The target is a CRISPR-associated protein from Bacteroidota.

Target sequence: MLLNLSNHPSANWSAEQTNAACNRWGGVEDLPFPQIPPTWTTDEVELLAEQYVVKIRQLNPLAVHLMGELTFCFSLVAKLQQIGISCVASTTQRNTIDNPDGTKIASFRFVLFRHFAELYPR

Starting nanobody (VHH) binder, numbered sequentially along the chain: QWQLVESGGGLVQAGGSLRLSCTASGFTVSTAYMGWYRQTAGNEREWVAFINRRGSTNYADSVKGRFTISRDNAKNTVYLQMNSLKPEDTAVYYCAAQIPGVSHMSWGQGTPVTVSS

Folding the sequences together gives this model.
Amino acid sequence: MLLNLSNHPSANWSAEQTNAACNRWGGVEDLPFPQIPPTWTTDEVELLAEQYVVKIRQLNPLAVHLMGELTFCFSLVAKLQQIGISCVASTTQRNTIDNPDGTKIASFRFVLFRHFAELYPR
Amino acid sequence: QWQLVESGGGLVQAGGSLRLSCTASGFTVSTAYMGWYRQTAGNEREWVAFINRRGSTNYADSVKGRFTISRDNAKNTVYLQMNSLKPEDTAVYYCAAQIPGVSHMSWGQGTPVTVSS
């Protein structure tokens, strides 16, 4: 399964996004993205990332979908890749819709899951 | 050491029903992510349905409202009930699992389903 580590629950994903995840990884399970206080130091972020590595290993995902605070995501990707767990992000295309009343609405359509670059090539 | 065996495929008229079974050995189906996939000639295998460890289900849009995935833990078996079948549902159907401690999807041999018009 794909472990969804974001604040966008998989129940709210488009059919396109759900189908892409299930085709590649057999299913989706949600893990809410943690709060990363803006006052935290790098060491505090690293400690939380270590705690999440332990949690993620126990869930035994085929890959982890990461969308959230950049410093935590970078730290966690580095740690997960060292133990052979693939990490991906979702990409979206922004579309602007012009309503008949003159208002404009931005919509976002899922495009693909993109792998994070390999930090430890084998 | 583990095995997935599909059964229940065959020929059926459009509008008809079939029930596919996937019996597991070497692991317990309630501890795994279980699913059904299908493949037509010359195309990639496509997802149909999954059931997670908690029993929550989801379906591809093309089968929603017609197909139902279920699990019988006593028989260590996962089912796909296929109703209102269409010629477009013609494919080889595969049972799939993510088994605890395995870092890849595990596949059965497949069971062919043909829906005639």

All structures and binding outcomes described here are computed predictions, and none has been measured.

Trial 1 makes the edit Tyr33Leu in the binder's CDR1, where the tyrosine rests against target Met1 and Glu29 and forms a hydrogen bond with the glutamate. The variant's affinity is estimated to be far lower than that of the starting design, which remains the running best. With leucine here, the binder cannot be placed reliably on the target. The starting interface may have too little support elsewhere to give up the bond to Glu29.

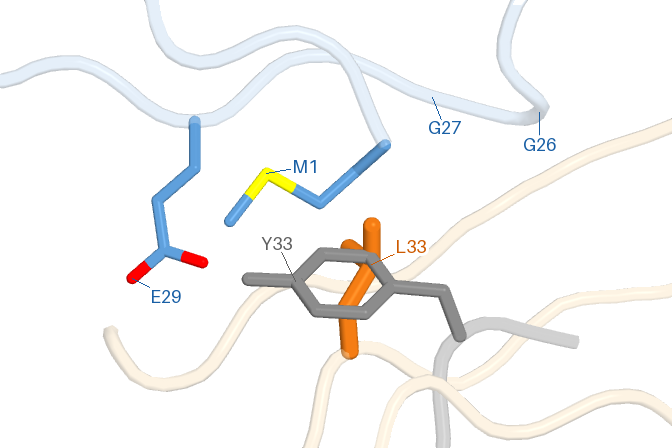
Binder edit Tyr33Leu, with the old side chain in gray, the new one in orange, and target Met1, Gly26, Gly27 and Glu29 in blue. Here and below, any dashes link polar atoms that lie close in one sampled model; the text counts only contacts that most of the models share.

Trial 2 tests Pro100Gly in CDR3, replacing a proline that only grazes target Asn60. The result is a worse predicted binder, and the proline stays. No dependable bound structure emerges. Because the original contact is so marginal, the likelier cause is conformational: proline restricts the backbone, whereas glycine frees it and may leave the loop less ready to bind.

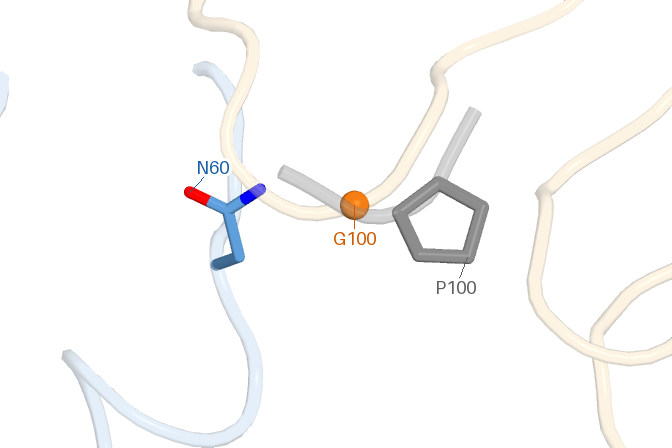
Binder edit Pro100Gly beside target Asn60.

Trial 3 introduces Phe50Tyr in CDR2, where the phenylalanine ring lies against target Cys22, in a helix, and Gly27, in the loop that follows. As modelled, the edit is a large gain for binding, and the variant becomes the running best. Tyrosine packs against the same residues, so these contacts do not explain the gain. Its added hydroxyl may find a polar partner in the nearby target backbone while the ring preserves the packing.

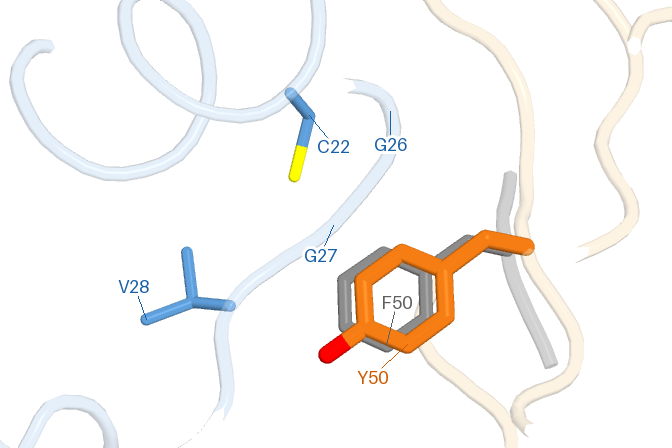
Binder edit Phe50Tyr with target Cys22, Gly26, Gly27 and Val28.

Trial 4 alters CDR3 by Gln98Gly. The glutamine forms hydrogen bonds to the backbone of target Met1 and Asn60 and leans on target Leu62. The binder's predicted grip is greatly loosened, and the edit is discarded. The variant has no well-defined position on the target, probably because glycine has no side chain with which to reach the backbone groups or cover the leucine.

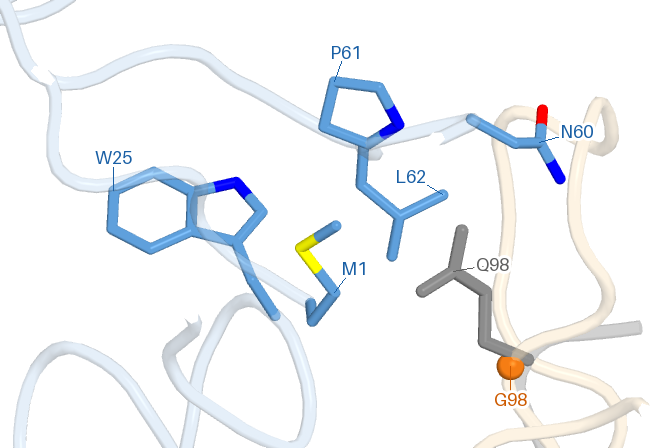
Binder edit Gln98Gly, overlaid on the earlier design's pose, with target Met1, Trp25, Asn60, Pro61 and Leu62.

Trial 5 makes the edit Arg54Tyr in CDR2. This arginine forms a salt bridge with target Glu29 in the starting design but has no persistent target contact in the running best. Computed affinity increases, and the variant, carrying both Tyr50 and Tyr54, becomes the running best. The new tyrosine lies against Glu29, on a target strand, and forms a hydrogen bond with it. A rigid ring tipped with a donor may engage this carboxylate more steadily than a flexible arginine does.

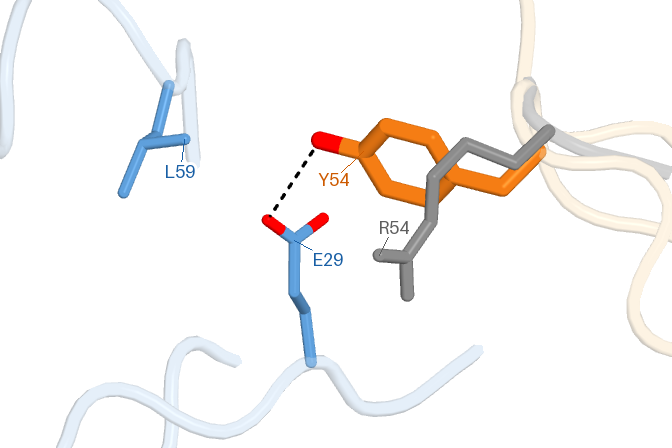
Binder edit Arg54Tyr near target Glu29 and Leu59.

Trial 6 tests Gln98Lys, again replacing the glutamine that bonds to the backbone of target Met1 and Asn60 and contacts Leu62. Predicted affinity goes down sharply, and Gln98 is retained. The bound arrangement becomes uncertain. Lysine has ample length, but it brings a charge and can only donate hydrogen bonds, whereas an amide can both donate and accept. Together with the glycine result, this suggests that the site depends on the shape and neutral polarity of glutamine.

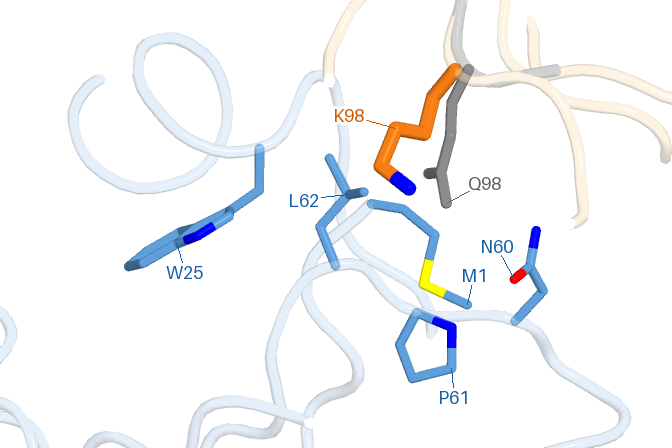
Binder edit Gln98Lys, overlaid on the earlier design's pose, with target Met1, Trp25, Asn60, Pro61 and Leu62.

Trial 7 introduces Val102Gln in CDR3, where the valine makes only glancing contact with target Asn60 and Leu62. The variant's affinity is estimated to be close to that of the running best, and the edit is not carried forward. Gln102 gains a backbone hydrogen bond with Asn60. At the margin of an interface, such a bond may do little more than replace one with water.

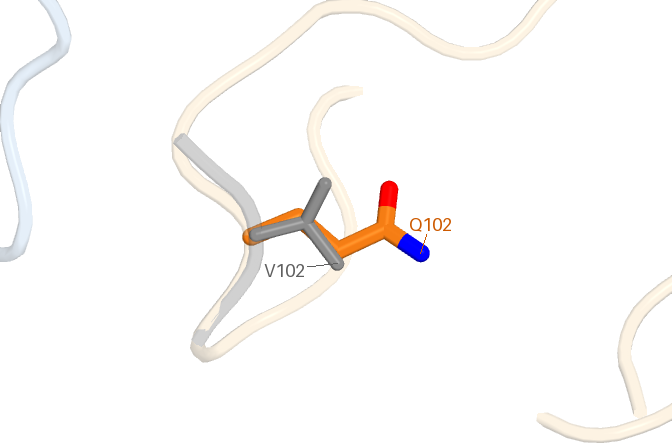
Binder edit Val102Gln, with no target residue close enough to be drawn.

Trial 8 makes the edit Tyr33Lys. In the running best, this CDR1 tyrosine sits against target Met1 and is hydrogen-bonded to target Glu29. The edit yields a far worse predicted binder and is dropped. No reliable complex is obtained, so there is no evidence that lysine pairs with the glutamate. One plausible cost is the placement of a charged, flexible side chain beside the nonpolar part of Met1.

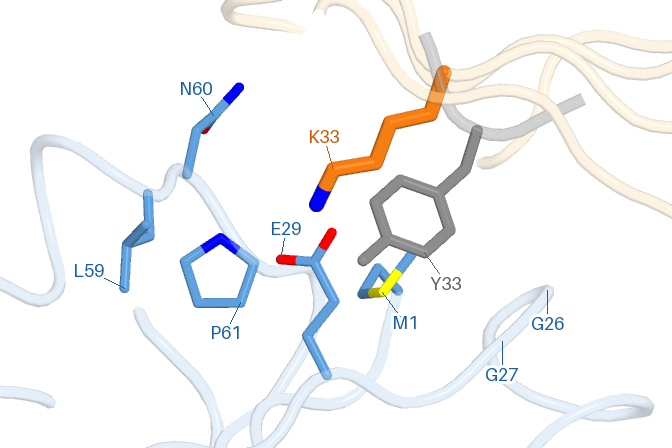
Binder edit Tyr33Lys among target residues including Met1, Gly26, Glu29 and Asn60.

Trial 9 applies Tyr50Phe, removing the hydroxyl from the CDR2 ring that covers target Cys22 and Gly27. In the prediction, this is a large loss for binding, and Tyr50 stays. Phenylalanine keeps the same packing partners, which again leave the difference unexplained. The result mirrors trial 3 and points to a contribution from the hydroxyl whether binder position 54 holds arginine or tyrosine.

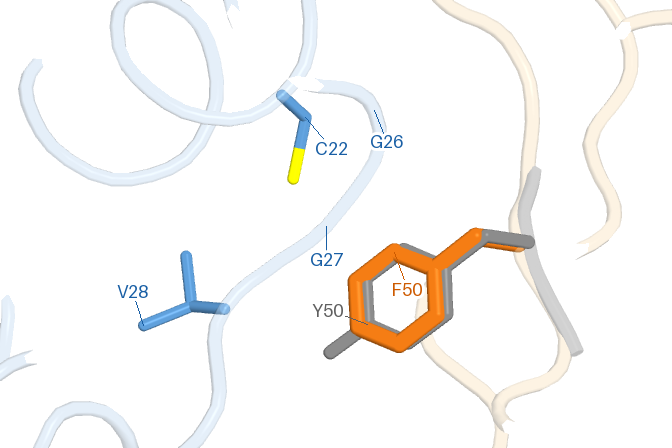
Binder edit Tyr50Phe with target Cys22, Gly26, Gly27 and Val28.

Trial 10 alters the same position by Tyr50Ala, reducing the side chain that meets target Cys22 and Gly27 to a methyl group. The modelled grip on the target is much weakened, and the running best is unchanged. The variant cannot be positioned with confidence. Target Gly27 has no side chain and offers a backbone surface for a flat ring, and alanine is probably too short to reach it.

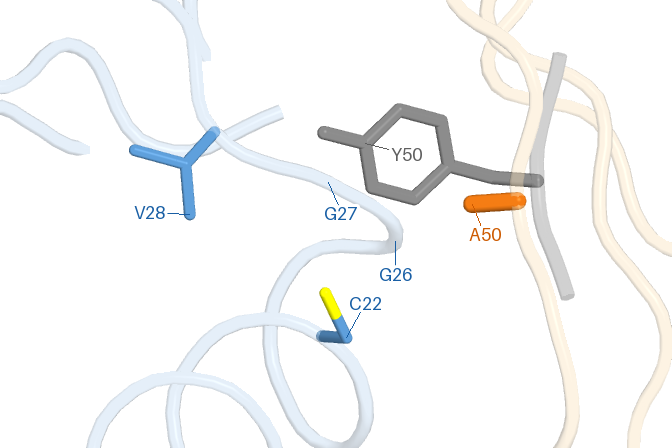
Binder edit Tyr50Ala with target Cys22, Gly26, Gly27 and Val28.

Trial 11 tests Ser103Lys in CDR3, at a serine that just brushes target Leu62. Computed affinity roughly matches that of the running best, so the serine is kept. Lys103 forms a hydrogen bond with target Asn60. Any benefit may be offset by the cost of ordering a long side chain and displacing water from it.

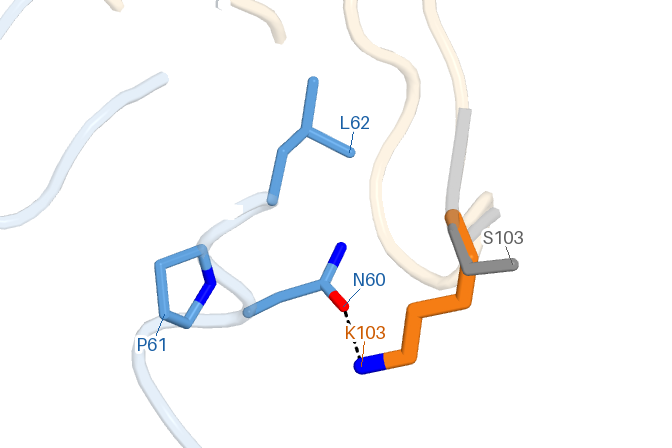
Binder edit Ser103Lys near target Asn60, Pro61 and Leu62.

Trial 12 introduces Tyr54Asp in CDR2, replacing the ring that packs against target Glu29 and bonds to it. Predicted affinity goes down steeply, and the edit is rejected. Asp54 makes no lasting contact with the target, although binder Tyr37 gains a hydrogen bond to the backbone of target Gly26. That bond appears insufficient to replace the tyrosine's contacts, and repulsion between the aspartate and Glu29 may add to the loss.

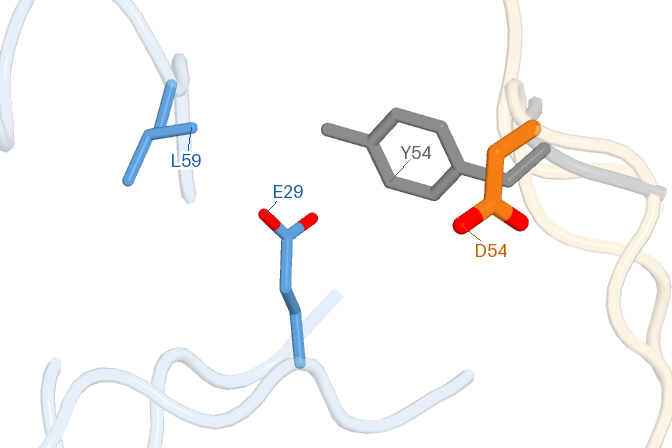
Binder edit Tyr54Asp near target Glu29 and Leu59.

Trial 13 makes the edit Met105Phe in CDR3, where methionine fits against target Gly26 and Leu62. The variant's affinity is estimated to be far below that of the running best, and methionine is retained. Phe105 still meets Gly26 but contacts target Trp25 in place of Leu62. Hydrophobicity alone seems not to be enough here: a flexible, unbranched chain may follow this surface in a way that a rigid ring cannot.

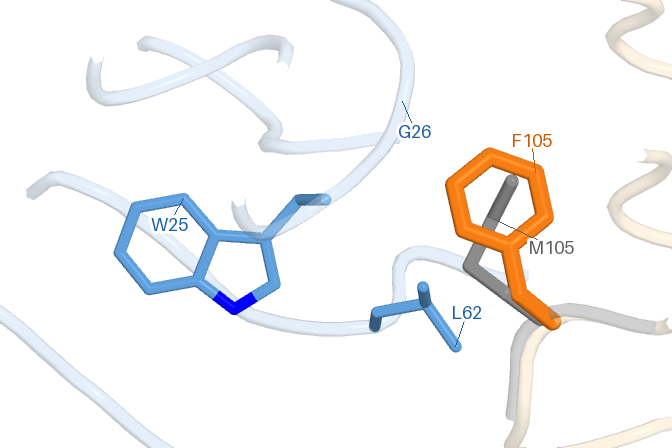
Binder edit Met105Phe with target Trp25, Gly26 and Leu62.

Trial 14 tests Tyr54Asn, substituting a small neutral amide for the tyrosine that lies on target Glu29 and is hydrogen-bonded to it. The outcome is a much worse predicted binder, and Tyr54 stays. Asn54 holds no consistent target contact, and neighbouring binder Arg53 loses its hydrogen bond to the backbone of target Leu59. Since asparagine and aspartate both fare poorly, loss of the tyrosine's reach and packing is a better shared explanation than charge.

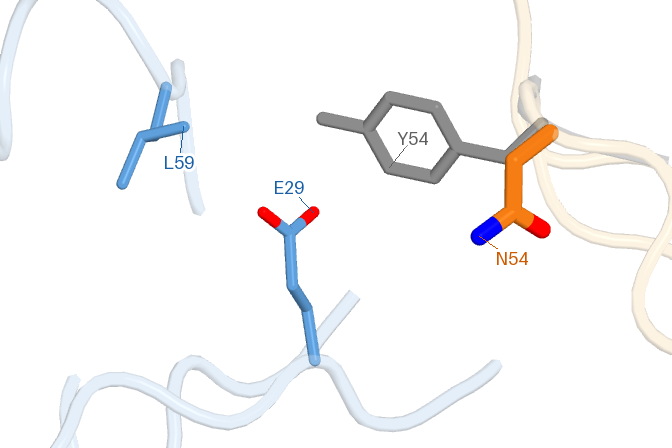
Binder edit Tyr54Asn near target Glu29 and Leu59.

Trial 15 introduces Val102Ser at the CDR3 valine that skims target Asn60 and Leu62. As modelled, the edit makes little difference to binding, and it is not adopted. Like glutamine at this position, serine gains a backbone hydrogen bond with Asn60. The similar outcomes for a short and a long polar residue suggest that neither this bond nor the side chain contributes much.

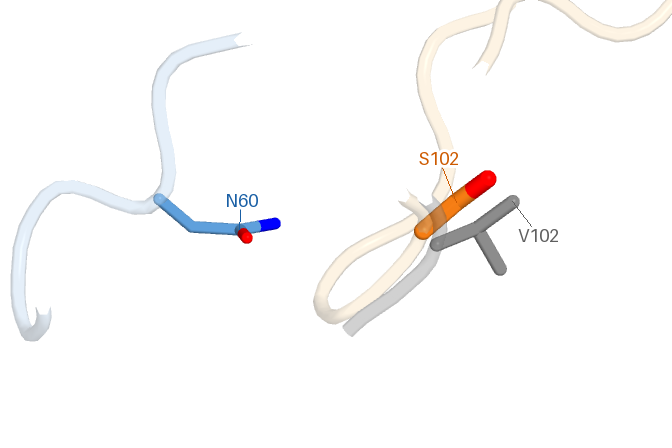
Binder edit Val102Ser beside target Asn60.

Trial 16 alters CDR3 by Met105Thr, replacing the side chain that spans target Gly26 and Leu62. The binder's predicted hold is greatly loosened, and the edit is set aside. The variant gives no trustworthy bound structure. Threonine is shorter, branched and more polar, and probably cannot fill the same space. With the phenylalanine result, this suggests a need for both nonpolar reach and a matching shape.

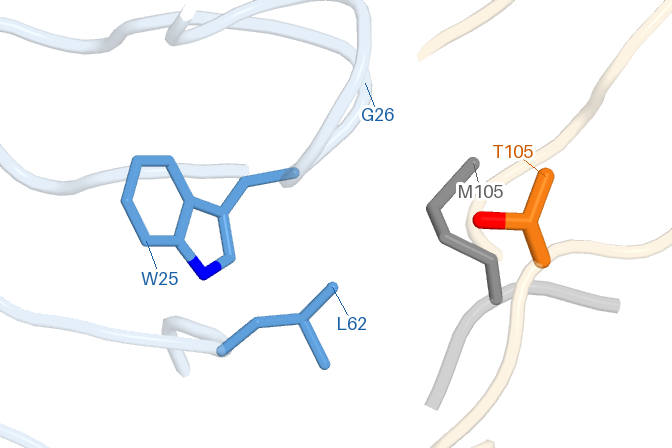
Binder edit Met105Thr with target Trp25, Gly26 and Leu62.

Trial 17 makes the edit Val102Asp, placing a negative charge where valine lightly contacts target Asn60 and Leu62. Computed affinity is about level with that of the running best, which keeps its valine. Aspartate makes the same faint contacts. The side chain probably remains largely in solvent, where a charge costs little.

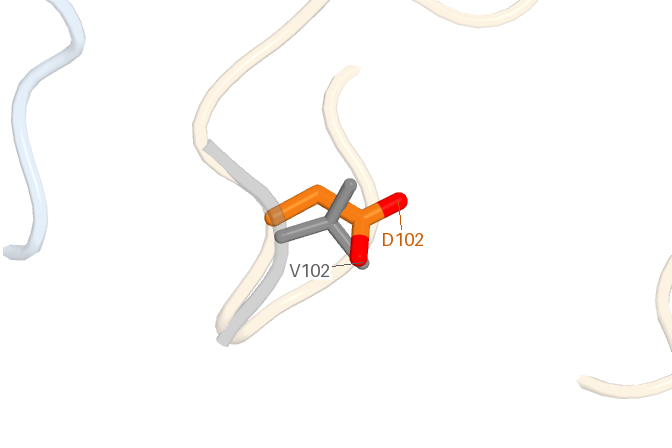
Binder edit Val102Asp, with no target residue near enough to be shown.

Trial 18 applies Tyr33Leu to the running best, which carries Tyr50 and Tyr54. The CDR1 tyrosine rests on target Met1 and forms a hydrogen bond with target Glu29. Predicted affinity goes up, and the variant becomes the running best. Leu33 packs against target Met1 and Gly26, while neither it nor binder Tyr54 now forms a hydrogen bond with Glu29.

The same edit gives a large predicted loss in trial 1, and the two backgrounds differ only at binder positions 50 and 54. The CDR2 tyrosines may secure the interface enough for leucine's nonpolar fit to outweigh the lost bonds, although the trials do not show whether one or both are needed.

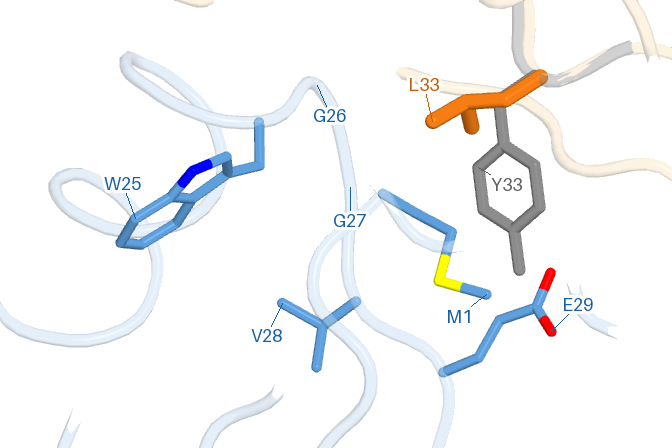
Binder edit Tyr33Leu with target Met1, Trp25, Gly26, Gly27, Val28 and Glu29.

The best design overall combines Tyr33Leu, Phe50Tyr and Arg54Tyr. It is predicted to bind far better than the starting design, and its interface is modelled with confidence.

Final sequence: QWQLVESGGGLVQAGGSLRLSCTASGFTVSTALMGWYRQTAGNEREWVAYINRYGSTNYADSVKGRFTISRDNAKNTVYLQMNSLKPEDTAVYYCAAQIPGVSHMSWGQGTPVTVSS

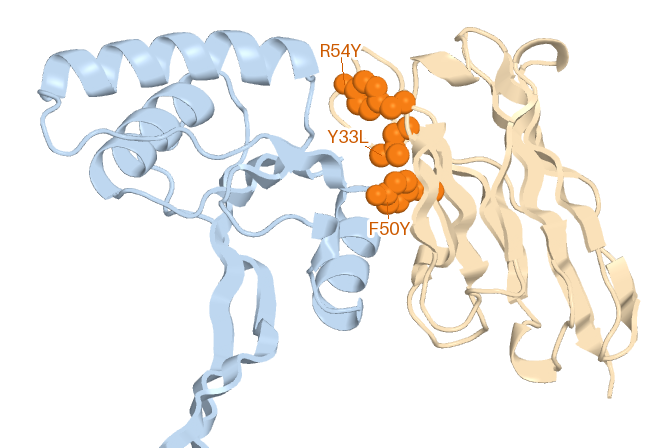
The whole final complex, with the target in pale blue, the binder in pale orange and the side chains that differ from the start as orange spheres.

The predictions favor a binder that packs closely over the target from Cys22 to Glu29, reaches Met1 and the Asn60 to Leu62 loop, and supplies hydrogen bonds to the target backbone. Binder position 50 prefers tyrosine, whose ring covers target Cys22 and Gly27. In the final complex it also bonds to the backbone of target Val28, a plausible reason for its advantage over phenylalanine. Position 98 prefers glutamine's neutral amide, and position 105 the flexible, nonpolar chain of methionine. Target Glu29 is served by a salt bridge from binder Arg53 and by packing from Tyr54. Leucine is favored at position 33 in the design with both CDR2 tyrosines, whereas tyrosine is favored there in the starting design.

The binder's framework also contributes contacts, though no trial tests them. Trp47 lies along the target helix at Thr18, Asn19, Cys22 and Asn23, Tyr37 bonds to the backbone of target Cys22, and Asp61 rests against target Ala15.

The predictions disfavor lysine at binder position 33, loss of the hydroxyl or ring at 50, short polar residues at 54, glycine or lysine at 98, glycine at 100, and phenylalanine or threonine at 105. Positions 102 and 103 tolerate the polar and charged residues tried, but added hydrogen bonds there bring no clear predicted gain.